The target here is a DUF4404 family protein from the bacterial genus Spirosoma; the family's name marks it as a domain of unknown function, and the sequence below may be only one domain of the protein.

Target: MNPDDQTLEEHKQQMLVFRQTMKEQHGEEFDTLLNSYKETLQTILDQMPGMAAVELADQMVDQLDADTTLDEDERELWKGLIVIAALEMDKLIDLL

The site is mostly helical. One helical stretch offers L33, S36, Y37, T40, T43, I44 and Q47; another offers L56, D58, Q59, M60, D62, Q63 and L64; a third offers E74, W78 and I82. Loop residues M48, M51, D67 and T69 complete the surface. It is a mixed patch, with greasy side chains next to acidic ones.

The binder is a nanobody, a single antibody domain that reaches its target mainly through three loops, CDR1, CDR2 and CDR3. Its residues are numbered sequentially along the chain.

Starting binder: QVQLQESGGGLVQAGGSLRLSCAASGSGVIIYLMGWYRQAPGKQRELVAHSTSRGYTNYADSVKGRFTISRDNAKNTVYLQMNSLKPEDTAVYYCNAQVLTRGPELYDYWGQGTQVTVSS

Here is the predicted structure of the unmutated complex.
Amino acid sequence: MNPDDQTLEEHKQQMLVFRQTMKEQHGEEFDTLLNSYKETLQTILDQMPGMAAVELADQMVDQLDADTTLDEDERELWKGLIVIAALEMDKLIDLL
Amino acid sequence: QVQLQESGGGLVQAGGSLRLSCAASGSGVIIYLMGWYRQAPGKQRELVAHSTSRGYTNYADSVKGRFTISRDNAKNTVYLQMNSLKPEDTAVYYCNAQVLTRGPELYDYWGQGTQVTVSS
């Protein structure tokens, strides 16, 4: 097994836990927020033919990780919403 | 809140070259697209070129092969190399950053513009 495959699978599992936690805590409000991020990502992707949602999300995560002014909880929430939205849009994880 | 600083405009003869630059500053935001639009007198503002941080680009058909956009992510700066300039390229060139602030909302930020004049 390639070590990169293990790390990728661990990251997906962390995102699935994040999604479940958000759904349990916020219910329909989380669904609404997540859909808003999907709409936003799609609007951006329409301007960049051929880019997958996860490719866009990676670029956004790079910027969030580099921003030293963000509170850590805020950074992780923002990253989680973007990454979950992108994974669902690209059908890399199942919908809830 | 994003601030954009353009530079590099001016007067140039047909066939000449100019390089525009635009630096973005801001925190707590995602700048997903940066690029250039232009507006000639009496015309609508039109896309010239834009780029993502990983180098995905789009160009207006009228500038393909003559203009090249590039981006320096460490400085949040984009450059427009404009070669083989024609009088038809005369316009005010505006830097644009398409931005996601906290939350899922999209915003456009614009520079004040820089005049490019191409003489015959």

In the starting model, CDR1 lays I30 and Y32 over greasy target residues, including M60. CDR2 pairs R54 with the target's D58 and D62, while Y56 rests against M48 and M51. In CDR3, Q98 hydrogen-bonds to Q47, R102 forms a salt bridge with E74, and P104 and L106 line the first helical stretch.

Everything that follows is computed, not measured: both the structures and the rankings come from prediction. Each mutant is compared with the reference, the best design so far, which at first is the starting binder.

The first mutation is T101D, in CDR3. The mutant ranks higher and becomes the reference. The contacts explain little of this: T101 only grazes the target's W78, and so does D101. Elsewhere, the binder's H50 gains a hydrogen bond to the backbone of Q47. The new negative charge may help in some way the contacts don't reveal.

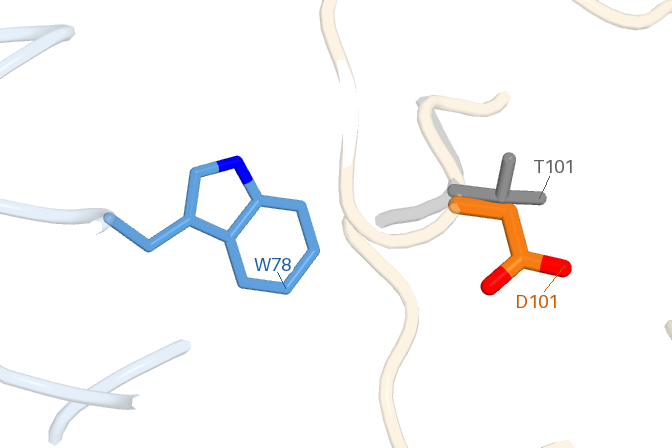
T101D beside the target's W78, with the old side chain in gray, the new one in orange and the target in blue. Each close-up shows one of several predicted models, with close polar atoms joined by dashes; a bond that most other predictions lack is treated as absent in the text.

Next comes G28V, in CDR1. This mutant ranks level with the reference, which stays in place. G28 offers its backbone as a hydrogen-bond partner to D67, while V28 merely skims that residue. Y32 picks up a hydrogen bond to Q59, but S27 loses T69 and H50 loses its bond to Q47. These gains and losses may roughly cancel.

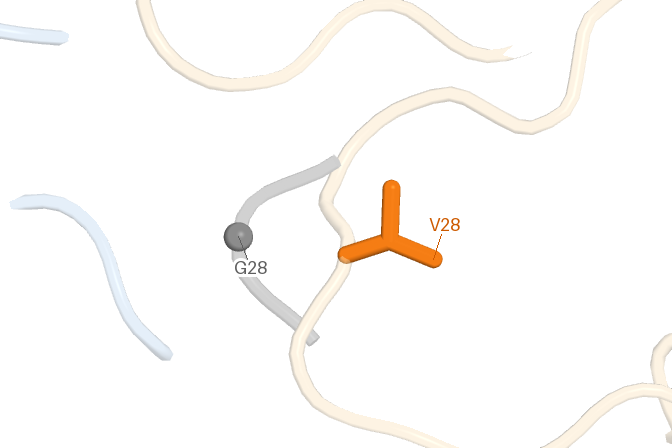
G28V, with the old binder laid onto the new pose and no target residue close enough to be drawn.

Q98Y changes a polar CDR3 residue to an aromatic one, and the mutant ranks lower, so Q98 stays. In the reference, Q98 hydrogen-bonds to the side chain of the target's Q47. Y98 still leans against Q47 but no longer makes that bond. The loss of a polar match probably contributes, though contacts from S27, G28 and H50 disappear too.

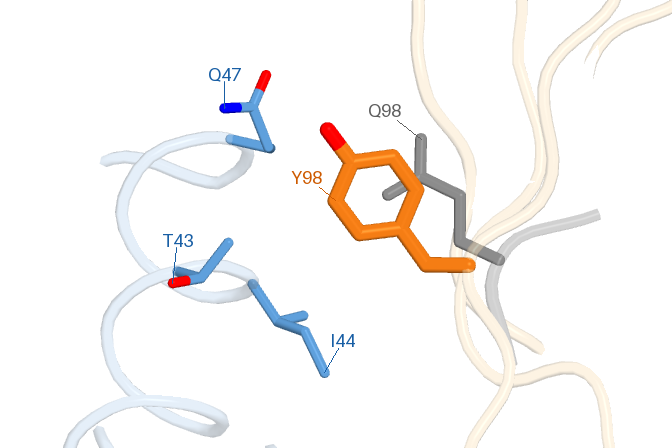
Q98Y near the target's T43, I44 and Q47.

With L106F, also in CDR3, the mutant again ranks below the reference, and L106 is kept. L106 nestles against T40, T43 and I44. The larger, aromatic F106 keeps the two threonines but loses I44, the greasiest of the three. That lost hydrophobic contact is a likely reason for the drop.

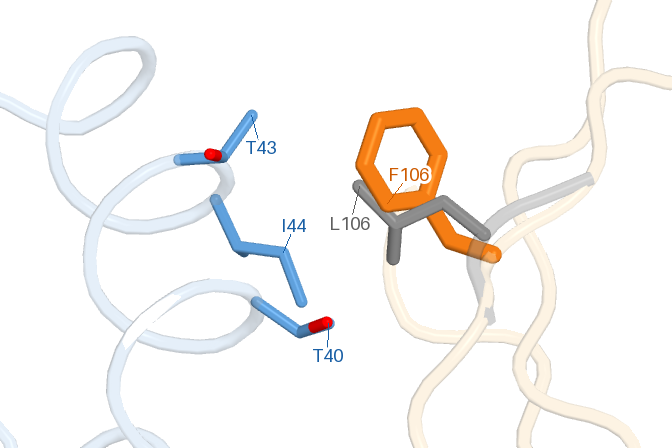
L106F against the target's T40, T43 and I44.

R54D reverses a charge in CDR2. It ranks lower, and the reference is unchanged. R54 forms salt bridges with the target's D58 and D62 and also bonds to Q59. D54 keeps a hydrogen bond to Q59 but neither salt bridge. The simplest reading is that a negative side chain is a poor match for two acidic residues.

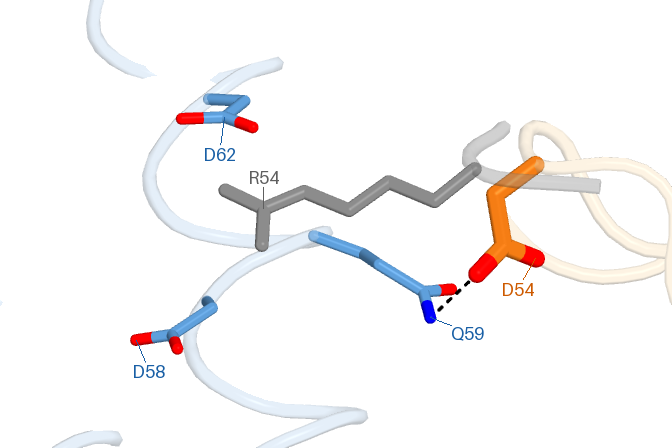
R54D facing the target's D58, Q59 and D62.

Y32F, in CDR1, removes only a hydroxyl group. The mutant ranks about even with the reference, so Y32 remains. Y32 sits on I44 and M60; F32 covers both and also reaches L56 and Q59. Other contacts to Q59, from T52 and S53, are lost. Since both residues keep the aromatic ring, the ring probably matters more here than the hydroxyl.

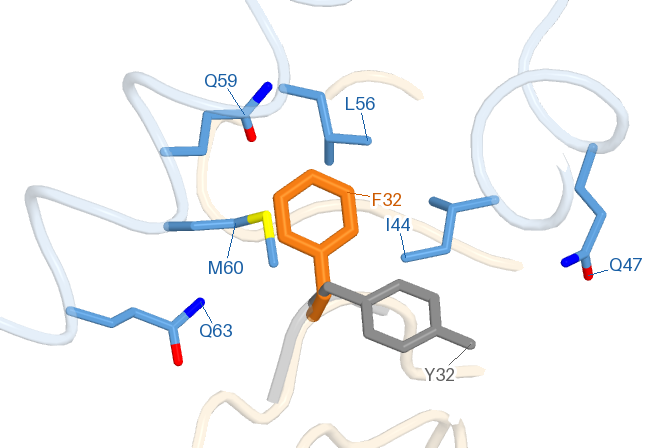
Y32F among the target's I44, Q47, L56, Q59, M60 and Q63.

G103D puts a second acidic residue into CDR3. This mutant ranks far higher, and it replaces the reference. D103 itself does little at the surface: like G103, it makes only light contact, now with L33 and Y37. Its neighbors change more. L100 reaches M60, the backbone of R102 bonds to Y37, and P104 meets T40, while H50 and N58 lose their bonds to the backbone of Q47. Swapping flexible glycine for another residue may help to settle the loop, but the contacts alone can't confirm that.

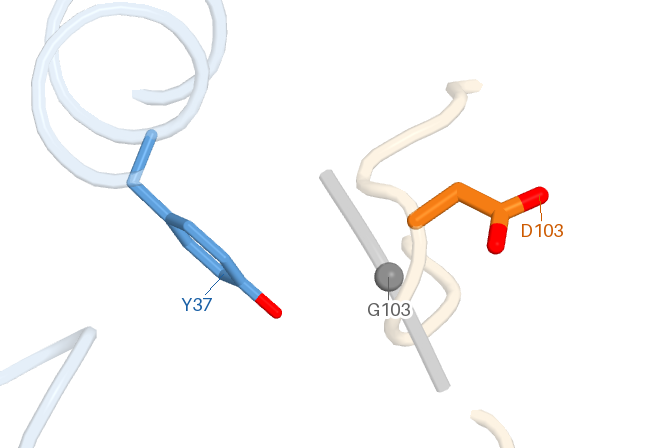
G103D beside the target's Y37.

D101E returns to the position changed first, and lengthens the side chain while keeping its charge. The mutant ranks about the same, and D101 stays in the reference. Both versions lie only lightly against W78, though P104 loses its contact with T40. Equal charge may be why the two are so close.

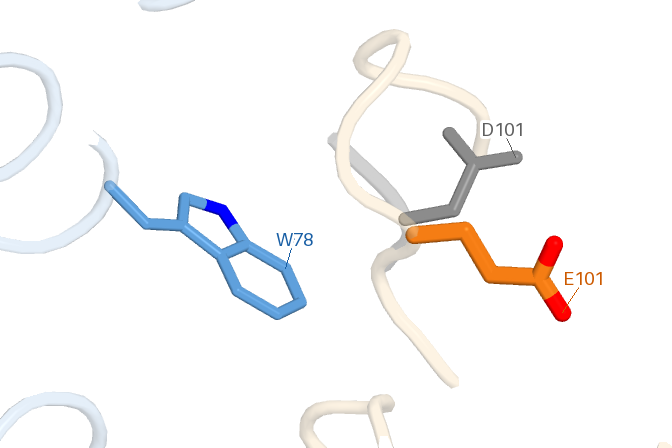
D101E near the target's W78.

R102W trades a positive charge for a large aromatic surface in CDR3. It ranks on a par with the reference, and R102 is retained. The backbone bond to Y37 survives the change. R102 lies along W78, while W102 covers W78 and adds L77 and L81. Tryptophan can't form the salt bridge with E74 seen in the starting model, so extra greasy contact may be making up for lost charge pairing.

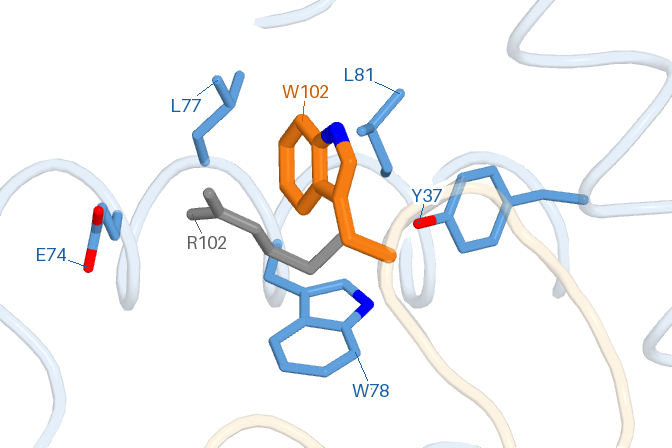
R102W with the target's Y37, E74, L77, W78 and L81.

Y56K, in CDR2, ranks lower, and the reference keeps Y56. That tyrosine rests on both M48 and M51. K56 holds on to M51 but loses M48. A charged, non-aromatic chain is probably a weaker partner for this pair of methionines.

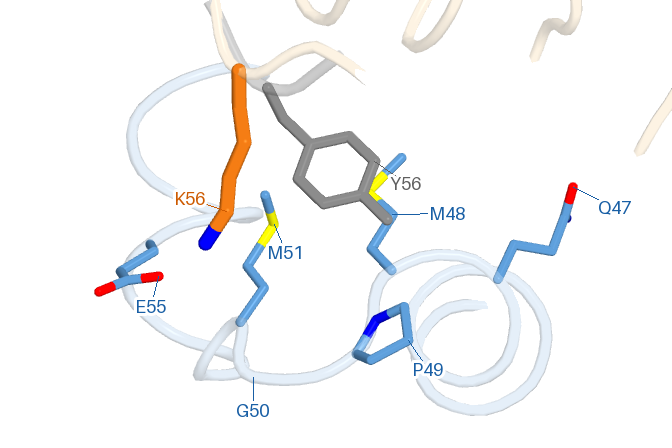
Y56K near the target's Q47, M48, P49, G50, M51 and E55.

S53T adds a single methyl group in CDR2. The mutant ranks roughly equal to the reference, so S53 stays. S53 lies close to Q59 and Q63 without a firm side-chain contact, and T53 settles more closely against Q63. So small an addition seems to change little.

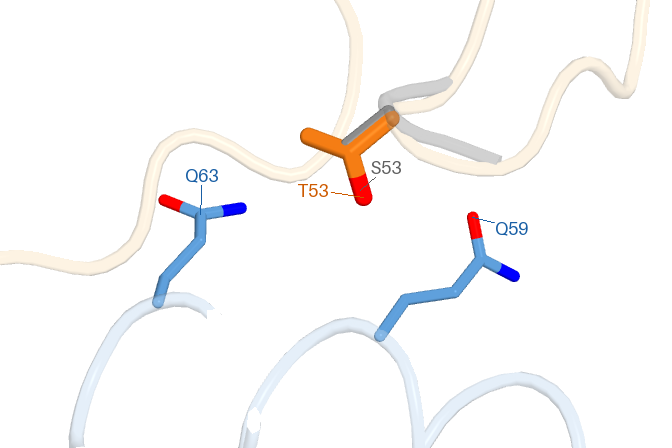
S53T between the target's Q59 and Q63.

T52L, one position earlier in CDR2, ranks higher and becomes the new reference. T52 touches M48 and hydrogen-bonds to Q59. L52 gives up that bond but spreads over M48, M51, L56 and Q59. The added greasy contact probably outweighs the lost bond, even though R54 loses some contact with D58 and Y56 loses M51.

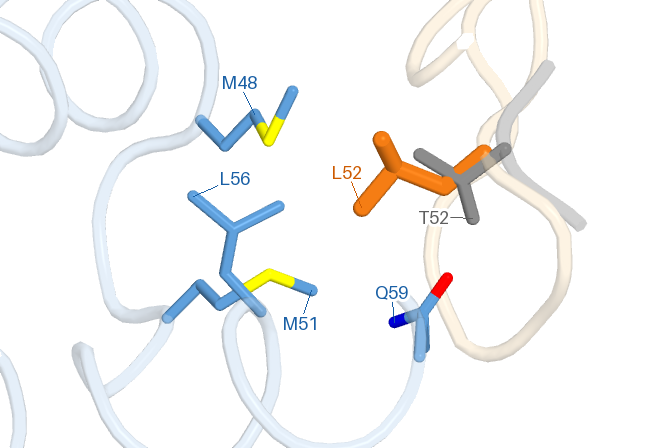
T52L over the target's M48, M51, L56 and Q59.

Y56H tests position 56 again, now with L52 alongside. It ranks lower, and Y56 is kept. In this reference, Y56 hydrogen-bonds to the backbone of Q47 and rests on M48. H56 does neither and touches M51 instead. As with lysine, the contact with M48 is gone, which may be the shared weakness.

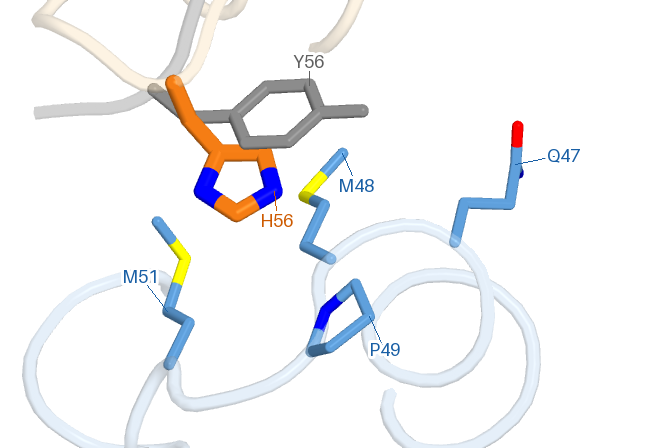
Y56H near the target's Q47, M48, P49 and M51.

L52Y asks whether a larger side chain suits position 52. The mutant ranks lower, and the reference holds on to L52. Y52 keeps M48 but loses M51, L56 and Q59. R54 also loses its salt bridge with D58. Tyrosine is bigger but more polar, and here it seems to cover less of the greasy patch than leucine does.

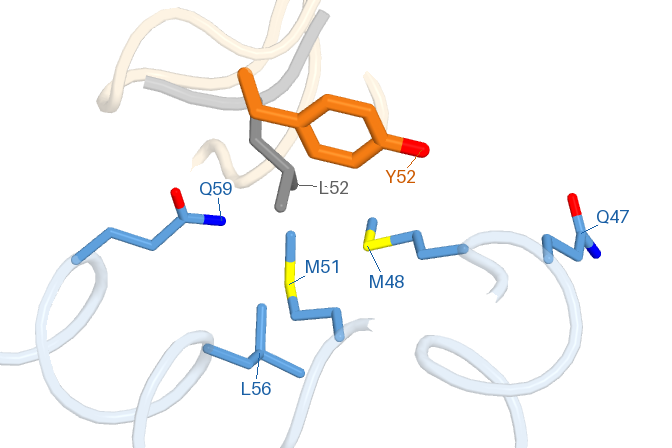
L52Y against the target's Q47, M48, M51, L56 and Q59.

R54E places the other acidic residue at position 54. It ranks far lower, and R54 stays. The arginine's salt bridges to D58 and D62 vanish, and E54 makes no lasting contact with the target. Contacts from S27, L33 and S53 are lost as well. Like charges facing each other offer a plausible explanation, as they did for R54D.

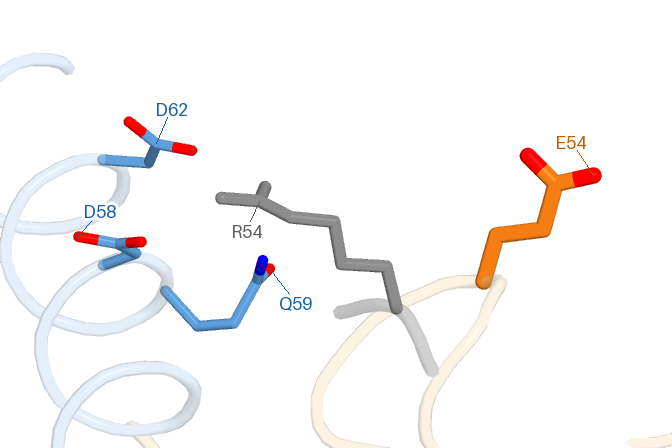
R54E facing the target's D58, Q59 and D62.

V29I, in CDR1, lengthens a greasy side chain slightly. It ranks about the same, so V29 stays. V29 lightly touches Q63 and W78, while I29 touches only W78. With so little contact in either case, a small change in size has little to act on.

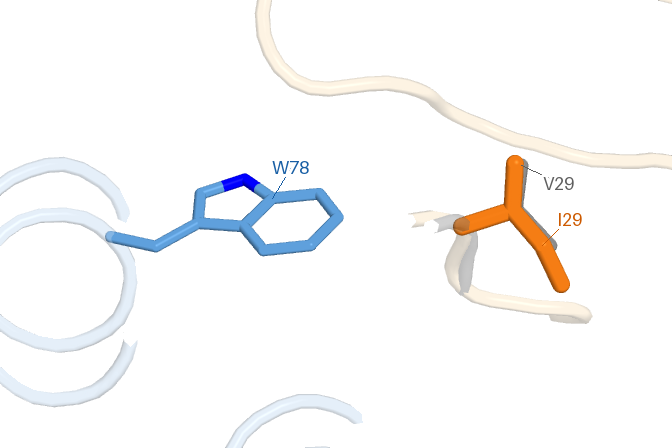
V29I near the target's W78.

The best design is therefore the starting binder with T52L/T101D/G103D. It ranks far higher than the start, and its interface is predicted with confidence.

Final binder: QVQLQESGGGLVQAGGSLRLSCAASGSGVIIYLMGWYRQAPGKQRELVAHSLSRGYTNYADSVKGRFTISRDNAKNTVYLQMNSLKPEDTAVYYCNAQVLDRDPELYDYWGQGTQVTVSS

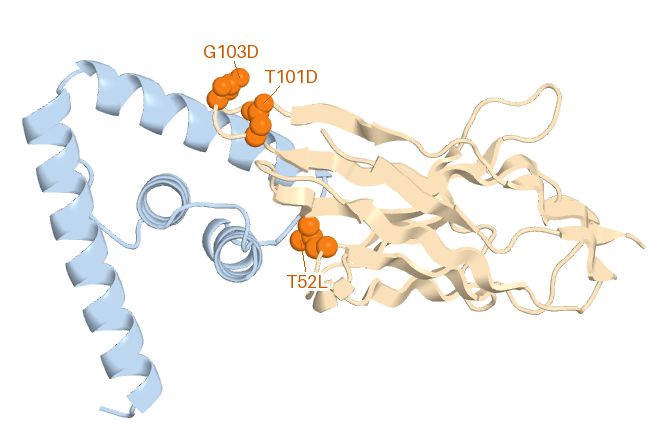
The whole final complex, with the target in pale blue, the binder in pale orange and the side chains that differ from the start shown as orange spheres.

What does this target want from a binder? The predictions favor a positive charge at position 54 above all: R54 answers D58 and D62, and both acidic replacements rank lower. Around it, they favor a compact greasy side chain at 52, where leucine beats both threonine and tyrosine, and a tyrosine at 56, where lysine and histidine both lose M48.

In CDR3, the predictions favor Q98 for its polar match with Q47, and L106 for its fit against T40, T43 and I44; the one aromatic replacement tried at each ranks lower. Position 102 looks more tolerant, accepting arginine or tryptophan. Acidic residues at 101 and 103 are favored too, with aspartate and glutamate about equal at 101, but their benefit is seen more clearly in the rankings than in the contacts. In CDR1, an aromatic ring at 32 seems to be enough, with or without its hydroxyl, and the small changes tried at 28 and 29 make little difference.

The main things to avoid are negative charge opposite D58 and D62, and side chains that give up the contacts with M48, M51 and L56. Whether any of these designs binds in reality remains to be tested.